The target was a glutaredoxin domain-containing protein from Bacillota.

Target sequence: MKVVMYGTKACPDCVEAEEILKEKGIQYLYMEFSDNIGYLKRFLTLRDTNLIFDEVKENHWVGVPCFQFQDGSLSLDIDEVVKRADEEA

Starting minibinder: MSREEKIKEFVEKVKKFLKKNDPELLKRFLKMADDWKKNPKDPKGGQKFSLEIWMSIFEKLIKNQ

In silico complex, binder last:
Amino acid sequence: MKVVMYGTKACPDCVEAEEILKEKGIQYLYMEFSDNIGYLKRFLTLRDTNLIFDEVKENHWVGVPCFQFQDGSLSLDIDEVVKRADEEA
Amino acid sequence: MSREEKIKEFVEKVKKFLKKNDPELLKRFLKMADDWKKNPKDPKGGQKFSLEIWMSIFEKLIKNQ
């Protein structure tokens, strides 16, 4: 399974999530926002167009880490990513 | 420096950067900045945490320009 991770090293939850992905041997592509403004713009478009971010916006959180699966679906929960990887193994 | 002064200084820095580099993103940013100004206290720490992350993202993007 290959997943896209949107986030930044400035966020401790993102640092922890990347460690979990590595530990579990899950293939991922990290779109770290400070590397490229385009990664941030892609994330903000997802954030503006997906209902999973409604609570994020209400609480004024960034909404990271955000995971996008190959079918285009999103999750904000590293445990869901691990569960999907285990089901495909 | 007070939280309000940090926000003001950060917002001005990002406005200059985005006006030149991405005017559409500037509009999105200004709405977020308005939210930060209207909510000067972080009721449970979330806004403070989020502001620091947003500041880090934009400061690094500006530096890496």
């Amino acid at each position: 399974m290959k997943v896209v991770m949107y986030g930044t090293k400035a966020c401790p939850d993102c640092v922890e999530a990347e460690e979990i992905l590595k530990e579990k041997g899950i293939q991922y592509l990290y779109m770290e926002f400070s590397d490229n403004i385009g990664y941030l713009k892609r994330f903000l478009t997802l954030r503006d167009t997906n209902l999973i971010f409604d609570e994020v916006k209400e609480n004024h959180w960034v909404g990271v880490p955000c995971f996008q699966f190959q079918d285009g679906s999103l999750s904000l929960d590293i445990d869901e990513v691990v569960k999907r990887a285990d089901e495909e193994a | 420096m007070s939280r309000e002064e940090k926000i003001k200084e950060f917002v001005e820095k990002v406005k200059k950067f985005l006006k030149k580099n991405d005017p559409e993103l500037l509009k999105r940013f200004l709405k977020m900045a308005d939210d930060w100004k209207k909510n000067p206290k972080d009721p449970k720490g979330g806004q403070k945490f989020s502001l620091e992350i947003w500041m880090s993202i934009f400061e690094k993007l500006i530096k890496n320009q």

Every structure and binding outcome described here was computed, not measured.

Round 1 tried K37A/F49A/W54M, and predicted binding was reduced. Neither alanine replaced a steady contact. In helix 3, M54 kept the tryptophan's contact with target V62 and added target L40, but binder I53 left V62 and binder N64 lost its hydrogen bond to the target S34 backbone. Those losses may have outweighed new packing on target L44 and H60. The starting design remained the incumbent.

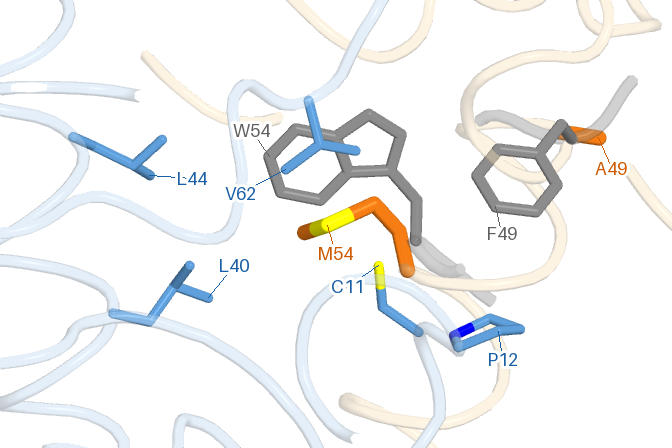
W54M and F49A near target P12, L40 and V62, with old side chains gray, new ones orange and target residues blue. Throughout, dashed lines are the polar contacts of just the one model drawn; the text follows the consensus of the predictions, so the two can differ.

In round 2, R28S/F49I/S50H/I57N greatly reduced predicted binding. No reliable pose emerged, so the new contacts were unknown. Binder I57 had rested against target T8 and F33, where a polar asparagine plausibly fitted poorly, although any of the substitutions could have contributed.

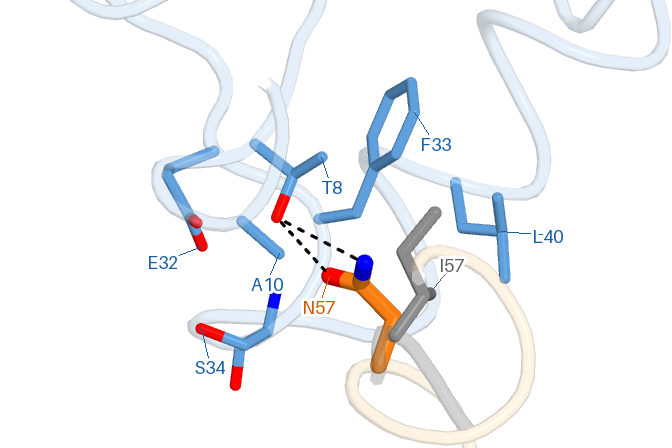
I57N with target T8, F33 and S34.

Round 3 introduced R28M/N39H/Q47Y, which improved predicted binding and became the incumbent. In helix 2, M28 gave up the arginine's hydrogen bond to target T45 and salt bridge with target D48 but still packed against target L44, suggesting that nonpolar contact was enough there. In the binder's loop, Y47 reached target H60 where glutamine had made no steady contact, while H39 had no lasting partner. Binder E24 also gained packing on target K41.

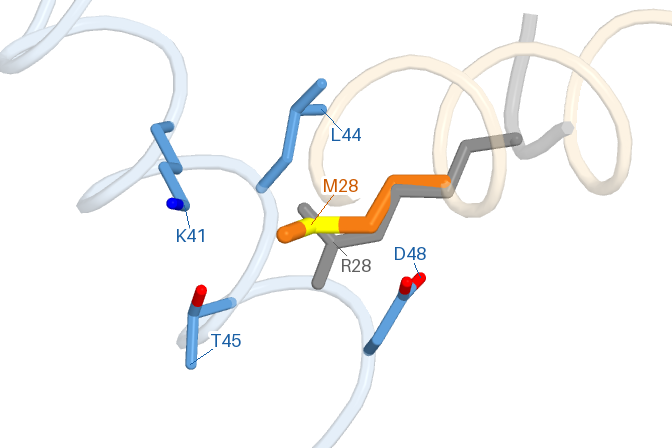
R28M beside target L44, T45 and D48.

With F17N/D22A/K31R/D35A in round 4, predicted binding was sharply reduced. N17 lost the phenylalanine's packing on target I37, A22 lost the salt bridge to target K41, and A35 lost the hydrogen bond to target H60. Position 31 made no steady contact either way. Hydrophobic and polar interactions disappeared together, so their costs could not be separated.

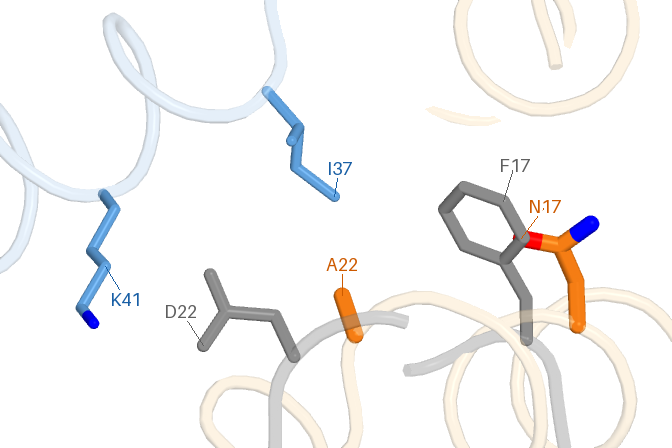
D22A and F17N with target I37 and K41.

Round 5, E24Y/F49Y/L61I, reduced predicted binding. Neutral Y24 could not keep the glutamate's salt bridge with target K41, and Y49 only grazed target P12, where phenylalanine had packed. I61 traded target S34 for L40 while staying on target I37, which binder F17 no longer contacted. The missing charge pair was one plausible cause.

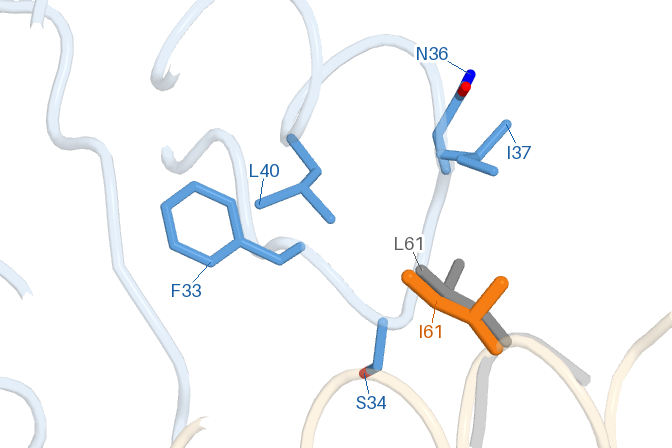
L61I among target S34, I37 and L40.

D42E/L51F/W54M/I57V improved predicted binding in round 6, and all four substitutions were carried forward. The tryptophan had lain against target L44 and V62, whereas flexible M54 touched target F33, L40 and V62. The smaller V57 still covered target T8 and F33, and positions 42 and 51 made no steady contact. Binder D35, K48 and S50 gained packing on target H60, W61 and V62, respectively, although binder Y47 and F49 lost contacts. Since W54M had also appeared in round 1, its value could not be judged apart from its companions.

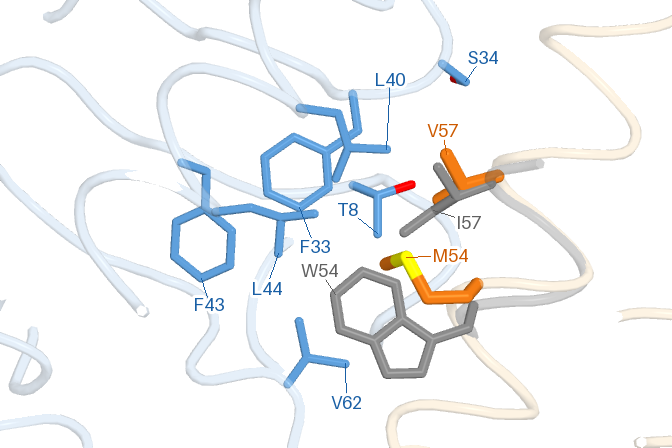
W54M and I57V with target T8, F33, L40 and V62.

Round 7 tested L18I/D22T/I53T, and predicted binding was greatly reduced. The variant could not be placed with confidence. In the incumbent, D22 had paired with target K41 and I53 had covered target C11 and V62. Threonine removed the charge from one and hydrophobic surface from the other, either of which may have been costly.

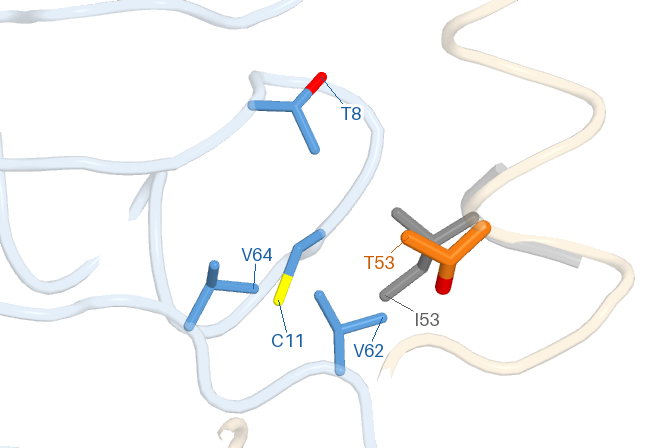
I53T laid onto the earlier design's pose, near target C11 and V62.

After V11A/M28I/K48E/F49R in round 8, predicted binding was reduced. Branched I28 touched only target L44, where methionine had also spanned target K41 and T45. In the loop, E48 and R49 lost the packing on target H60 and W61 and a backbone hydrogen bond to target V62. New contacts from binder W36 and S50 apparently did not compensate.

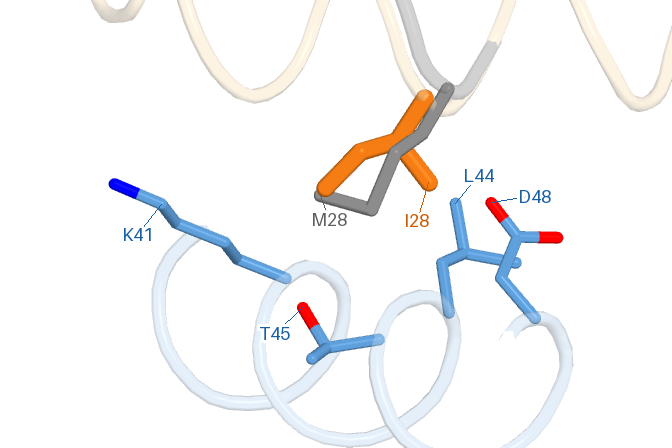
M28I alongside target K41, L44 and T45.

Round 9 brought K48M/M54I/F58L, which reduced predicted binding. M48 merely brushed target W61 and lacked the backbone bond to target V62. I54 kept V62 but fell short of target F33 and L40, perhaps because isoleucine has less reach than methionine. L58 preserved the phenylalanine's contact with target L40.

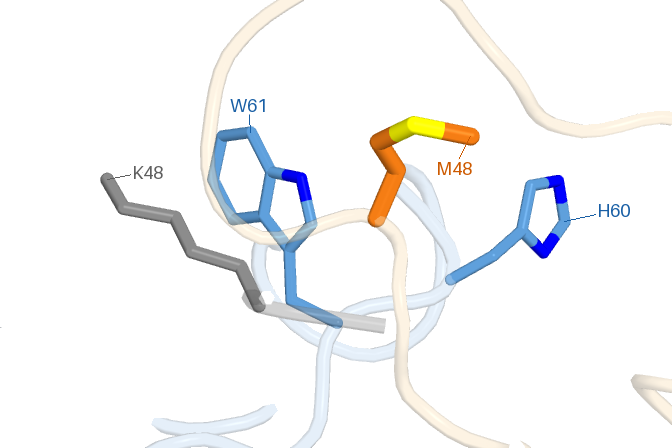
K48M near target H60 and W61, with the old binder laid onto the new pose.

M28L/H39N/K48G left predicted binding essentially unchanged in round 10, and the incumbent stayed. L28 held target L44 and T45 while exchanging target K41 for D48, and N39 touched target H60 as histidine had. G48 lost the lysine's contacts with target W61 and V62. Unless the other substitutions compensated, those contacts were dispensable, making them a doubtful sole explanation for rounds 8 and 9.

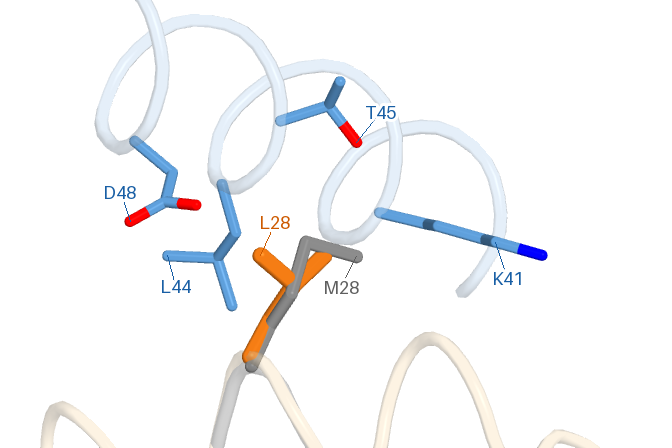
M28L with target K41, L44, T45 and D48.

In round 11, L18Y/K48R/M54Y/L61V strongly reduced predicted binding. Y54 retained target L40 and V62 but not F33, R48 had no steady partner, and binder F17 came off target I37. Y18 and V61 kept their predecessors' contacts. The bulky tyrosines may have disturbed helix packing, but the contacts did not clearly explain so large a drop.

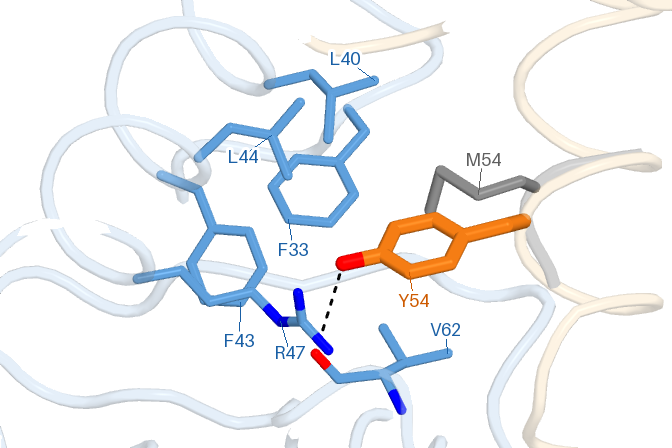
M54Y among target F33, L40 and V62.

Round 12 made F17I/L25P/F49L, and predicted binding was greatly reduced. I17 still met target I37, but P25 lost it, and neighbouring binder E24 lost its salt bridge to target K41. Proline lacks a backbone hydrogen-bond donor and may have distorted helix 2. Meanwhile, L49 sat on target V62 and V64, whereas phenylalanine had contacted target H60 and W61.

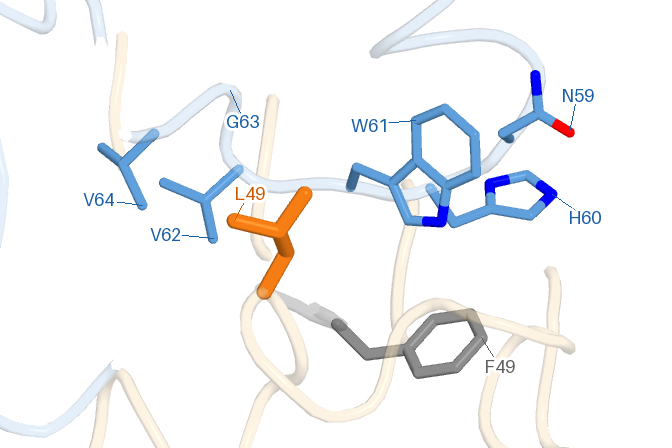
F49L near target H60, W61, V62 and V64.

For I53M/F58V/K60L in round 13, predicted binding was much reduced. M53 moved from target C11 and V62 to A10, the short V58 hardly reached target L40, and L60 lost target S34. The binder's pose shifted too, suggesting that helix 3 needed particular side-chain shapes as well as hydrophobicity.

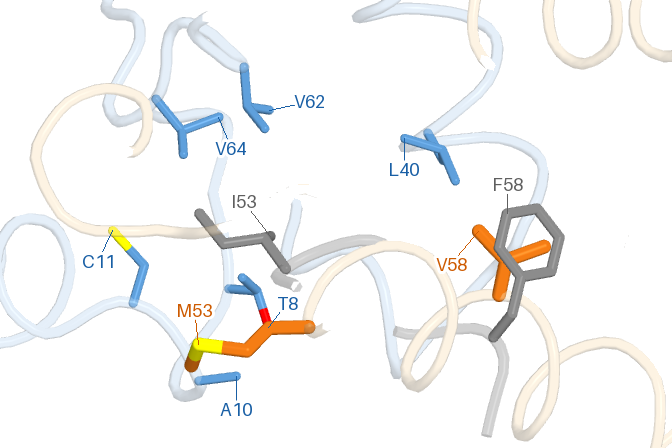
I53M and F58V with target A10, C11, L40 and V62.

Round 14 paired L25I/K31R and reduced predicted binding. I25 kept the leucine's partners, target I37 and K41, and R31 formed a salt bridge with target D48, which lysine had only skimmed. Binder M54 lost target F33. Isoleucine's lower helix propensity might have mattered; in any case, the added salt bridge brought no net gain.

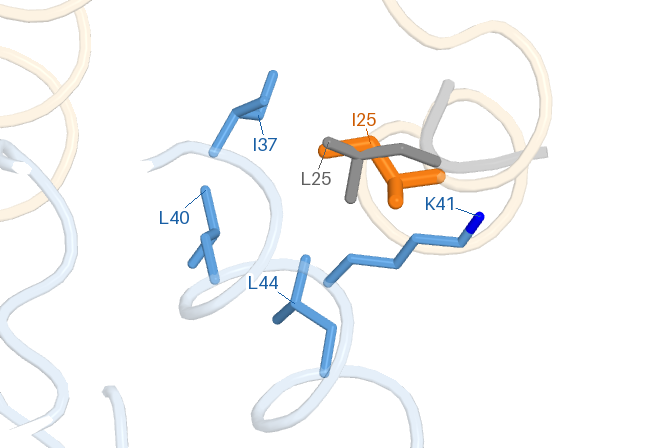
L25I beside target I37 and K41.

K6E/N21K improved predicted binding in round 15 and became the incumbent. Neither helix 1 position made steady target contact before or after, so the contacts did not explain the gain. Altered charge distribution or helix stability was a possibility. Binder M54 lost target F33 here too, weakening that loss as an explanation for round 14.

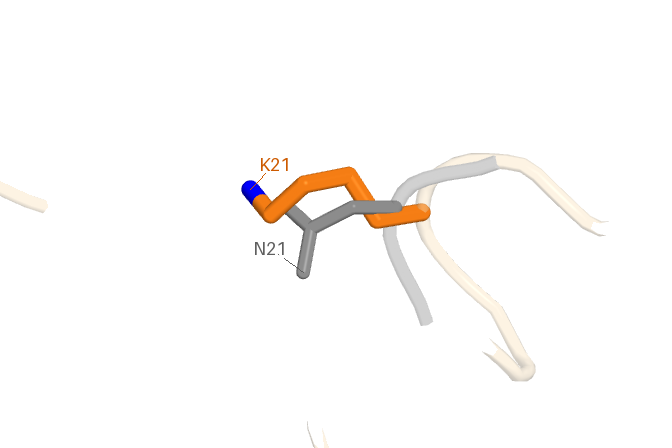
N21K, with no target residue close enough to be drawn.

Round 16 tried L18V/M32Q/D35Q/S50V, which greatly reduced predicted binding and gave no dependable pose. In the incumbent, M32 had packed against target R47 and D35 had hydrogen-bonded to target H60. Binder S50 had touched target V62 while pairing backbone to backbone with H60. A branched valine might have crowded that close approach, though it was never tested alone.

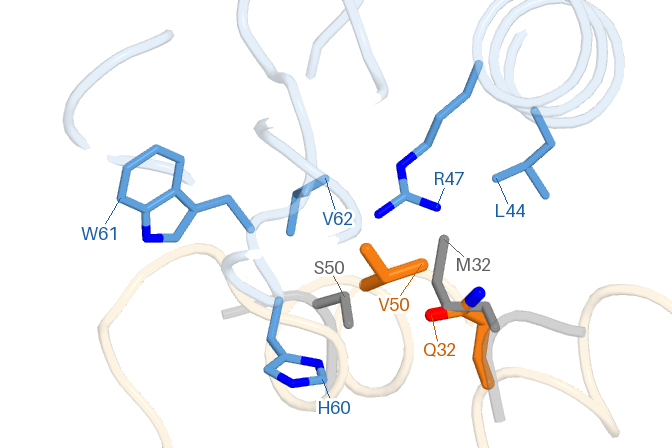
S50V and M32Q with target R47, H60, W61 and V62.

The best design overall came from round 15, with predicted binding greatly improved over the start. It carried K6E/N21K/R28M/N39H/D42E/Q47Y/L51F/W54M/I57V.

Final sequence: MSREEEIKEFVEKVKKFLKKKDPELLKMFLKMADDWKKHPKEPKGGYKFSFEIMMSVFEKLIKNQ

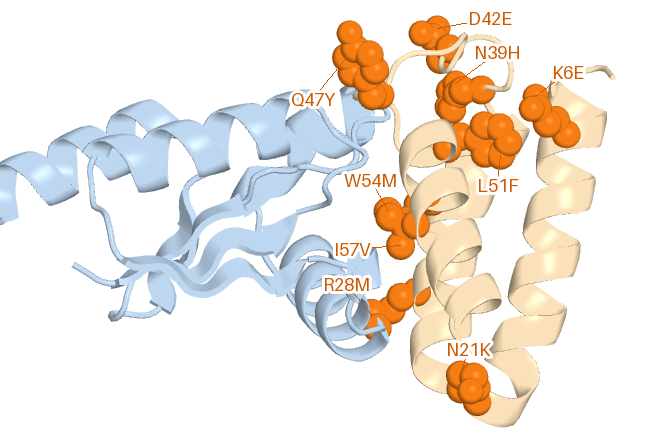
The whole final complex, with the target pale blue, the binder pale orange and side chains that differ from the start as orange spheres.

For this target, the predictions favored a well-fitted hydrophobic face. On helix 3, that meant I53 against target C11 and V62, flexible M54 against target L40 and V62, compact V57 against target T8 and F33, and large F58 against target L40. Binder F17, L25 and L61 gathered around target I37, and methionine or perhaps leucine at binder position 28 covered target L44.

Around that face, the predictions favored acidic binder residues at 22 and 24 for target K41, plus hydrogen-bonding D35, aromatic F49 and small S50 beside target H60. Designs fared worse when they removed those acids, put polar residues at 17, 53 or 57, or placed proline in helix 2. Because substitutions always came in groups, each of these preferences remained an inference.